The target is a protein-tyrosine-phosphatase from Brochothrix, a type of enzyme that removes phosphate from phosphotyrosine. Its sequence is: MTQPNVLFVCLGNICRSTMAEAIFRNETIVRNLNYISDSAGTGDWHIGKEPHSGTREKLIENNISYADIYARQINVKDFDVYDYIIAMDSQNLKDIQALAPSNYIGELHTLLHFSPNTNLVDVPDPYYTWDFQETFNLITDAMPGLFNALQKNSK

The site is made of loops and adjoining helices, rich in aromatic and acidic side chains. The starting design is an 89-residue minibinder that meets it with two helices: GEEEEEDEELEELEEELEELKEALRRIFREYRAARRRDKQSGSPEDRREFEEMQERYRAAYSLLRNVHIAVMRLEKARERREERRRRRQ

The predicted pose of the binder on its target:
Amino acid sequence: MTQPNVLFVCLGNICRSTMAEAIFRNETIVRNLNYISDSAGTGDWHIGKEPHSGTREKLIENNISYADIYARQINVKDFDVYDYIIAMDSQNLKDIQALAPSNYIGELHTLLHFSPNTNLVDVPDPYYTWDFQETFNLITDAMPGLFNALQKNSK
Amino acid sequence: GEEEEEDEELEELEEELEELKEALRRIFREYRAARRRDKQSGSPEDRREFEEMQERYRAAYSLLRNVHIAVMRLEKARERREERRRRRQ
Repeated sequence: MTQPNVLFVCLGNICRSTMAEAIFRNETIVRNLNYISDSAGTGDWHIGKEPHSGTREKLIENNISYADIYARQINVKDFDVYDYIIAMDSQNLKDIQALAPSNYIGELHTLLHFSPNTNLVDVPDPYYTWDFQETFNLITDAMPGLFNALQKNSK
Repeated sequence: GEEEEEDEELEELEEELEELKEALRRIFREYRAARRRDKQSGSPEDRREFEEMQERYRAAYSLLRNVHIAVMRLEKARERREERRRRRQ
């Protein structure tokens, strides 16, 4: 069966999208699934860096590995690889849409599109809010909806 | 010259950046409070307040993000000038 590939995208690829990738990867293991995932940033200032220390601390507290996760910038070739490109906020989504080829047939959504609390749009950026726990909670809350969507579209 | 003008612009933006960070944190506290009230009550009034706070957060974050990007671009430009000077030595 062809399984969808998932890319998580934020501005810097050190706080939100790396946390989302790590949580998603862990959930894939827990659920006995084999989805491939990555993360990227719309900016290029942190390329090569590991996740922010606040993200790492939160992942460690929850026994979630961030091994092999490093910052990179999203690029047009990602649209050939990823079936789901998941933005952490509405500005990230706008930036992805501007980069997307006109013939891209994959799914572009904010992460919180999949949240059970449907009045939420954006994952706040803890680089500036200093609240990594809120970020972790919001990302975690959206995972069941995301996995439901991925499994519904698996063939 | 142009280098001194860019360094002055960088300093001004760095000051603005710090002010915007402080403003964002204040807005974020109000955002969280509004979210908690909406979750607890579910009333239309609390829902509208939370939606308004989401927009206030988004606007404040958008401005902060743009200023920070400008700061980072000017910092890179300064680094490139310093690298060119070292190579000429």

On the target, Tyr127, Tyr128 and Thr129 form the middle of the site. Asn119, Leu120, Pro124, Asp131 and Glu134 make up one flank, and Leu11, Asp44 and Trp45 the other. The binder's first helix brings Leu24 to target Tyr128, Phe28 to target Pro124 and Thr129, and arginines to target Asp131 and Glu134. Its second helix spans the site from target Asn119 to Asp44. Every structure and every effect on binding described here is predicted by computation, and none is measured.

The first mutant combines Leu24→Trp and Arg32→Tyr in the first helix, and predicted affinity decreases sharply. Trp24 keeps the contact with target Tyr128 and adds Thr129. Tyr32 gives up the salt bridge to target Asp131, instead lying against Leu120 and Pro124 and hydrogen-bonding to Glu134. The added packing may be poor compensation for a lost charge pair, though either substitution could be responsible.

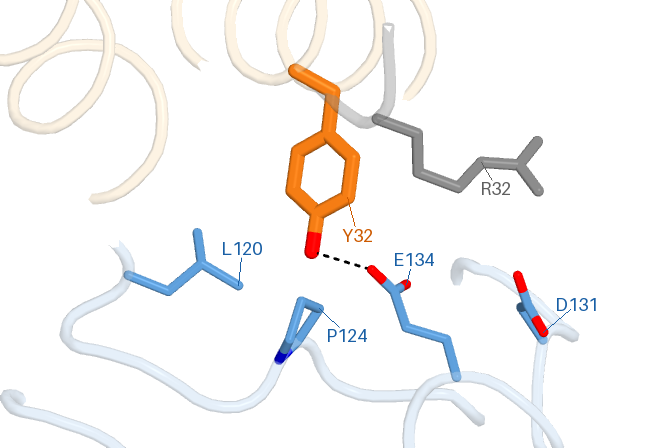
Arg32→Tyr near target Leu120, Pro124, Asp131 and Glu134, with the old side chain gray, the new one orange and target residues blue. Throughout, dashed lines are the polar contacts of just the one model drawn; the text goes by what most predictions agree on, which may be fewer bonds.

With Tyr57→Phe and Arg58→Ile in the second helix, the modelled interaction gets much weaker than in the starting design. Phe57 still rests on target Pro124 but has no hydroxyl to bond with the Asp125 backbone. Ile58 loses the salt bridge to target Asp122 and finds no lasting partner. Removing these polar links together may explain the drop.

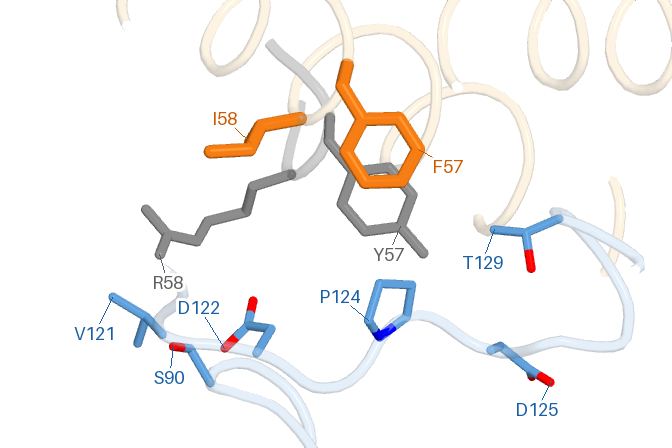
Tyr57→Phe and Arg58→Ile with target Asp122, Pro124, Asp125 and Thr129.

Pairing Arg58→Lys with His68→Arg is expected to reduce affinity greatly. In the starting design, Arg58 pairs with target Asp122, while binder His68 lies against target Tyr127 and Tyr128 and hydrogen-bonds to the latter. The mutant cannot be placed reliably on the target, so a poor fit of arginine against those rings is only a guess.

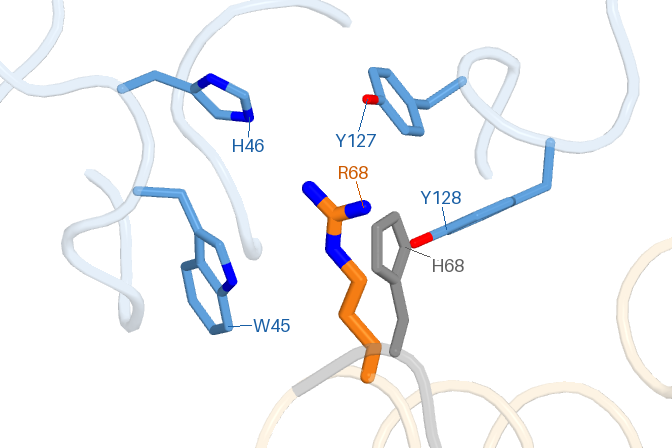
His68→Arg with target Trp45, His46, Tyr127 and Tyr128.

Arg25→Lys, Arg32→His and Arg47→His together bring a large decrease in predicted affinity. Position 25 loses its packing against target Trp130, and position 47 lets go of target Asn119. His32 hydrogen-bonds to target Glu134, but the Asp131 salt bridge disappears. Histidine, shorter and mostly neutral, is probably a poor replacement for arginine beside these acids.

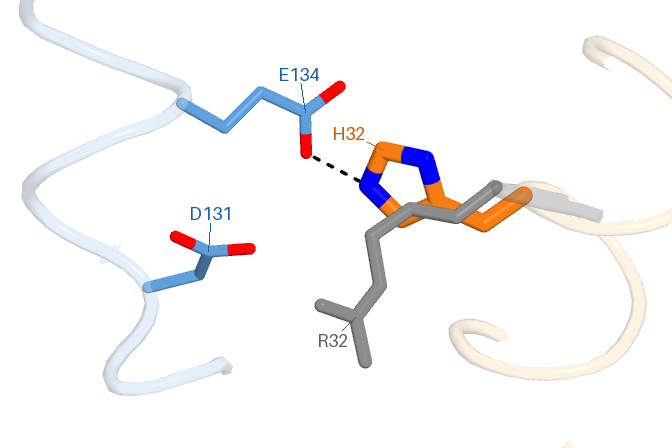
Arg32→His with target Asp131 and Glu134.

For Arg35→Gln with Gln54→Arg, the modelled interaction gets far weaker. Gln35 trades a salt bridge with target Glu134 for a hydrogen bond to Asn119 and contact with Leu120. Arg54 only grazes target Asn119, whose backbone the glutamine bonded, and binder Tyr57 loses its hold on target Pro124 and Asp125. Net charge is unchanged, which suggests that the placement of an arginine matters.

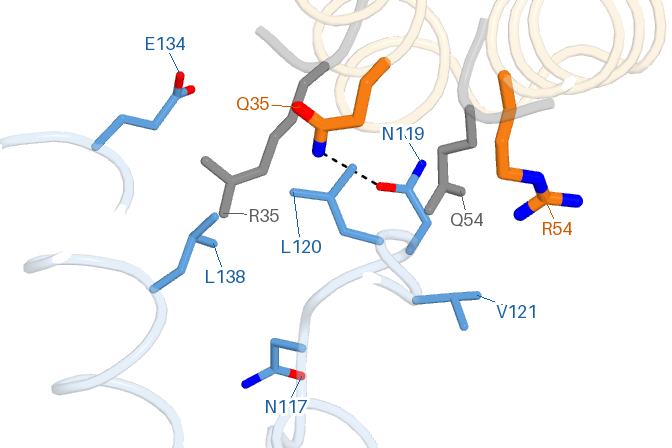
Arg35→Gln and Gln54→Arg with target Asn119, Leu120 and Glu134.

The next mutant carries Tyr61→Asn and Leu64→Val in the second helix, and predicted affinity increases, making it the running best. Tyr61 hydrogen-bonded to target Arg16 and Asp125, whereas Asn61 merely brushes target Tyr128, on which binder Val64 still rests. Binder Tyr57 and Arg58 lose their polar links, but the first helix gains contacts: Arg25 with target Thr129, Tyr31 with target Leu120, and Arg32 with target Glu134. Smaller side chains may let the helices settle more favorably, although neither substitution is tested alone.

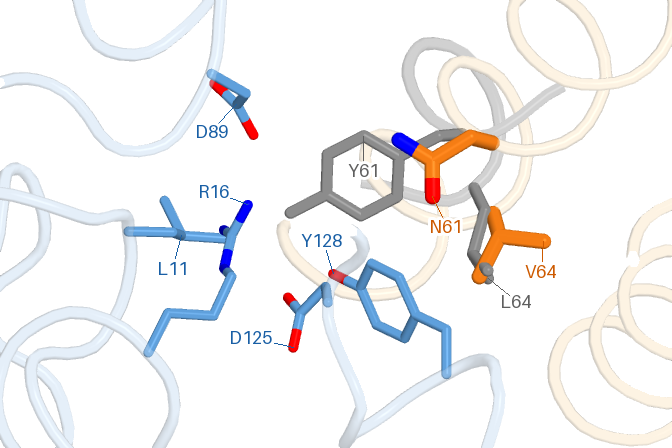
Tyr61→Asn and Leu64→Val with target Arg16, Asp125 and Tyr128.

On this new background, Gln54→Asn and Met72→Leu leave predicted affinity about the same and are not kept. Position 54 is marginal to the interface with either amide. Leu72 sits against target Trp45 as methionine does, so either hydrophobic side chain seems able to cover the indole.

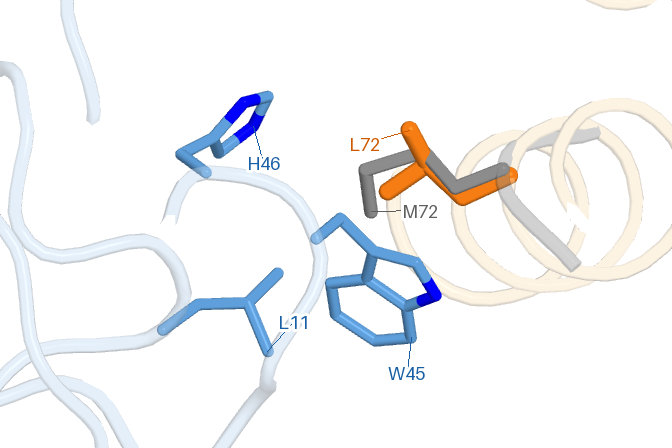
Met72→Leu with target Leu11, Trp45 and His46.

Introducing Phe50→Leu, Arg65→Lys and Ile69→Asn makes the modelled interaction much weaker. In the running best, Phe50 covers target Asn119 and Leu120, Arg65 lies along target Gln91 and Tyr128, and Ile69 meets target Leu11 and Trp45. No dependable arrangement emerges for the mutant. A polar asparagine facing that last hydrophobic patch is a plausible liability, but there are no new contacts to confirm it.

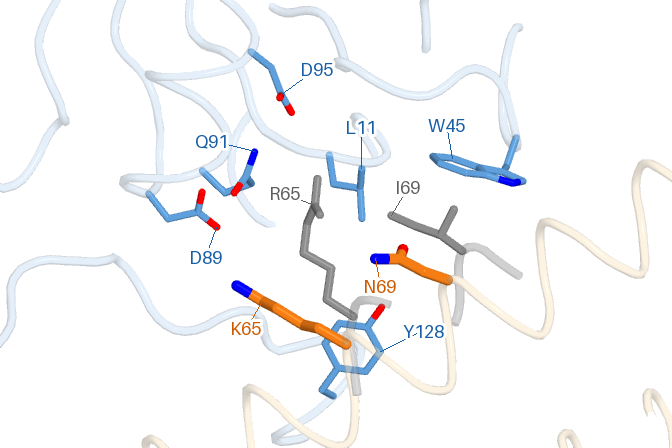
Arg65→Lys and Ile69→Asn with target Leu11, Trp45, Gln91 and Tyr128.

With Tyr57→Met and Arg73→Lys, predicted affinity decreases steeply. Met57, like the tyrosine, only skims target Pro124 and Thr129, and Lys73 loses a faint contact with target Trp45. These local changes hardly explain so large an effect. It may be indirect, since binder Arg32 parts from target Glu134 and binder Arg35 loses its hydrogen bond to target Asn119.

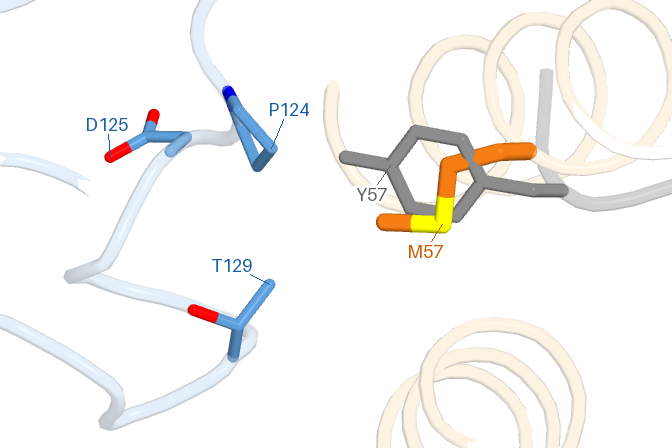
Tyr57→Met with target Pro124, Asp125 and Thr129.

The combination of Arg25→Leu, Arg58→Met and Val64→Ala is expected to reduce affinity substantially. Leu25 still contacts target Thr129 but cannot make arginine's hydrogen bond to the Tyr128 backbone. Ala64 scarcely reaches target Tyr128, and position 58 stays peripheral. Binder Arg65 also leaves that tyrosine, so a looser grip around it is a likely cause.

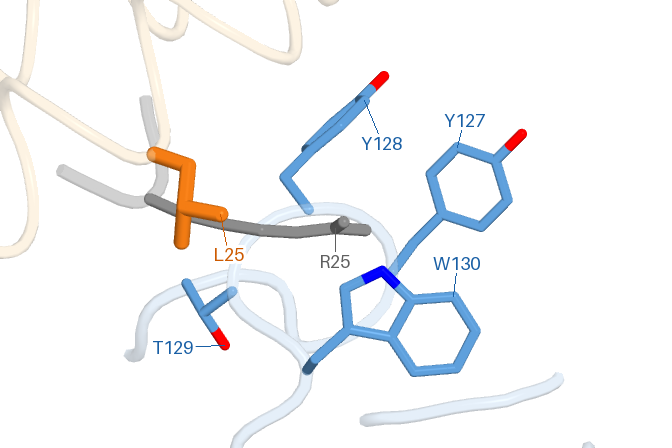
Arg25→Leu with target Tyr127, Tyr128, Thr129 and Trp130.

When Leu24→Phe is joined by Arg58→Gln, the modelled interaction gets weaker. Phe24 keeps target Tyr128 and adds Thr129, while position 58 remains at the fringe near target Asp122. Binder Phe28 loses contact with target Asp131, as it does in the Trp24 mutant, hinting that a ring at position 24 displaces its neighbor one helical turn away.

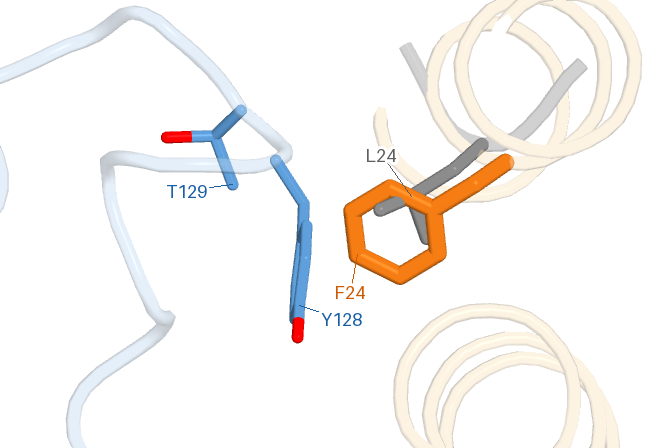
Leu24→Phe with target Tyr128 and Thr129.

Tyr31→Phe, Phe50→Ile and Arg73→Gln come next, and predicted affinity decreases. Phe31 preserves the contact with target Leu120, and position 73 still only grazes target Trp45. The clearest local change is at Ile50, which no longer covers target Asn119 and Leu120, probably because it lacks the ring's reach. Binder Arg32 and Arg35 also lose polar links to target Glu134 and Asn119, respectively.

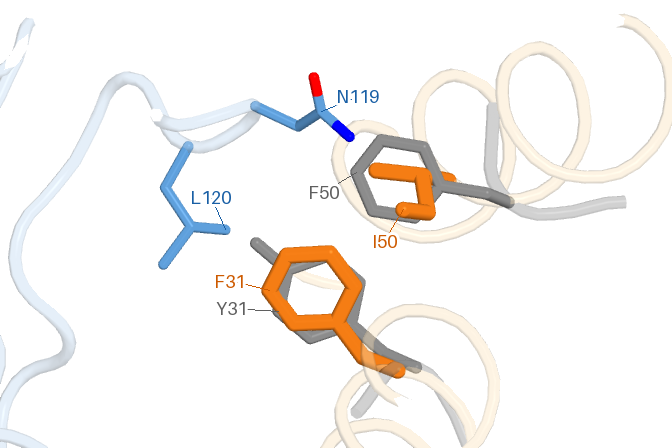
Phe50→Ile and Tyr31→Phe with target Asn119 and Leu120.

A mutant with Gln54→Asn and Arg65→Val has a far weaker modelled interaction. Asn54 gains packing against target Leu120. Val65 keeps target Tyr128 but loses Gln91, and binder Arg32 separates from target Glu134. Because Asn54 is tolerated alongside Leu72, suspicion falls on the valine, which is short, uncharged and less suited to a helix than arginine.

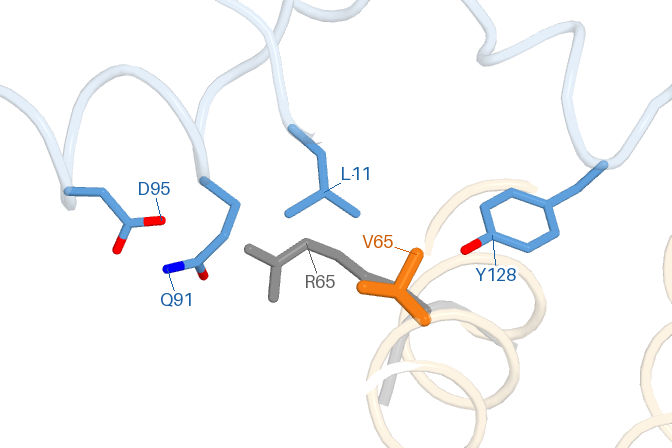
Arg65→Val with target Leu11, Gln91, Asp95 and Tyr128.

Together, Phe28→Tyr, Tyr31→Gln and Arg73→Asp are expected to enhance affinity, and this mutant becomes the running best. Tyr28 retains the ring's packing against target Pro124, Thr129 and Asp131, gives up Glu134, and adds a hydrogen bond to Asp131. Asp73 turns a glancing contact with target Trp45 into a hydrogen bond, presumably to the indole NH. Gln31 largely withdraws from target Leu120. The new polar links plausibly outweigh the lost packing, but the credit cannot be divided.

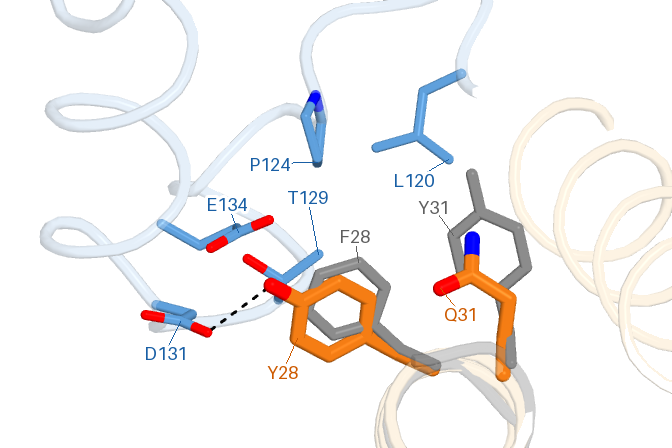
Phe28→Tyr and Tyr31→Gln with target Leu120, Pro124, Thr129 and Asp131.

Adding Lys39→Leu, Met72→Leu and Arg78→Leu leaves predicted affinity essentially unchanged, so the running best stands. Leu39 picks up target Asn119, where lysine had no stable contact, and Leu72 again takes methionine's place on target Trp45. Position 78 stays out of the interface. Extra hydrophobic contact at the rim appears to offer little.

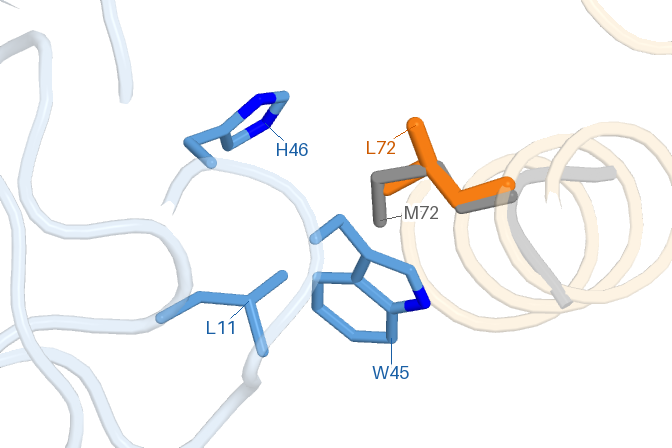
Met72→Leu beside target Trp45, with Leu11 and His46.

With Arg47→Ala, Arg65→Glu and His68→Ser, the modelled interaction gets weaker. Ala47 gives up only a light touch on target Asn119. Where Arg65 forms a salt bridge with target Asp89, Glu65 puts a negative charge near target Asp89 and Asp125, which probably repel it despite new packing against Leu11 and Tyr128. Ser68 keeps a hydrogen bond to target Tyr128 but loses Tyr127, which may add to the cost.

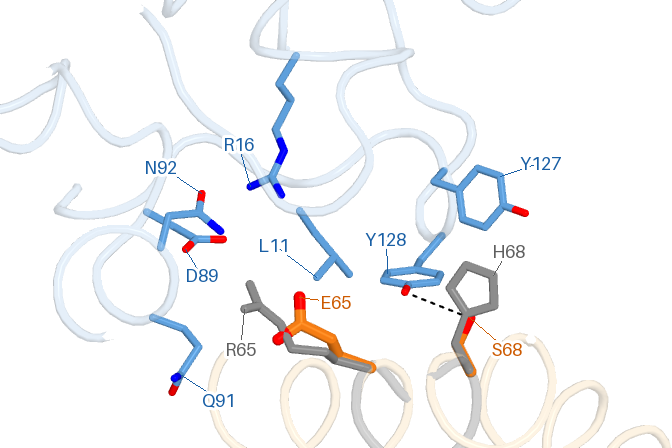
Arg65→Glu and His68→Ser with target Leu11, Asp89, Gln91, Tyr127 and Tyr128.

Tyr28→Thr with Arg47→Tyr produces a large decrease in predicted affinity. Neither new side chain holds any lasting contact with the target. Arg47 was already marginal, so the likelier cause is removal of the ring that covers target Pro124, Thr129 and Asp131. Nearby, binder Arg25 loses target Tyr128 and Thr129, and binder Arg32 loses its salt bridge to target Asp131.

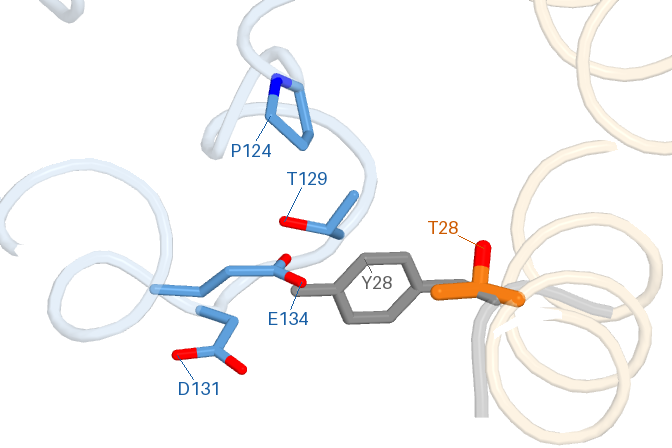
Tyr28→Thr with target Pro124, Thr129, Asp131 and Glu134.

The best design overall carries Phe28→Tyr, Tyr31→Gln, Tyr61→Asn, Leu64→Val and Arg73→Asp. Its predicted affinity is higher than that of the starting design, and its interface is modelled with confidence. Its sequence is: GEEEEEDEELEELEEELEELKEALRRIYREQRAARRRDKQSGSPEDRREFEEMQERYRAANSLVRNVHIAVMDLEKARERREERRRRRQ

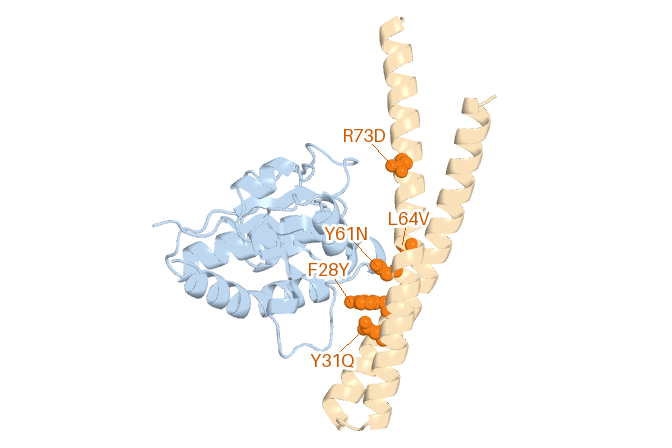
The whole final complex, with the target pale blue, the binder pale orange and the side chains that differ from the start as orange spheres.

On the binder's first helix, the predictions favor an aromatic ring at position 28 over target Pro124 and Thr129, with tyrosine also able to bond to Asp131. They favor arginines around it: Arg25 for the backbone of target Tyr128, and Arg32 and Arg35 for the acidic patch of target Asp131 and Glu134. Target Tyr128 appears best served by medium aliphatic side chains, binder Leu24 and Val64, together with His68, while the binder's Tyr61 can give way to a small polar residue.

Along the second helix, the predictions favor Phe50 over target Asn119 and Leu120, Tyr57 beside target Thr129, and Arg65 toward target Asp89 and Gln91. Around target Trp45, they favor binder Ile69, methionine or leucine at 72 and a hydrogen-bond acceptor at 73. Binder Lys76 pairs with target Asp44, though it is never varied. Since every mutant combines substitutions, these preferences are inferences. They argue against large rings at binder position 24, removing the rings at 28 or 50, shrinking 64 to alanine, replacing the arginines that face target acids, and putting a short or negatively charged side chain at 65.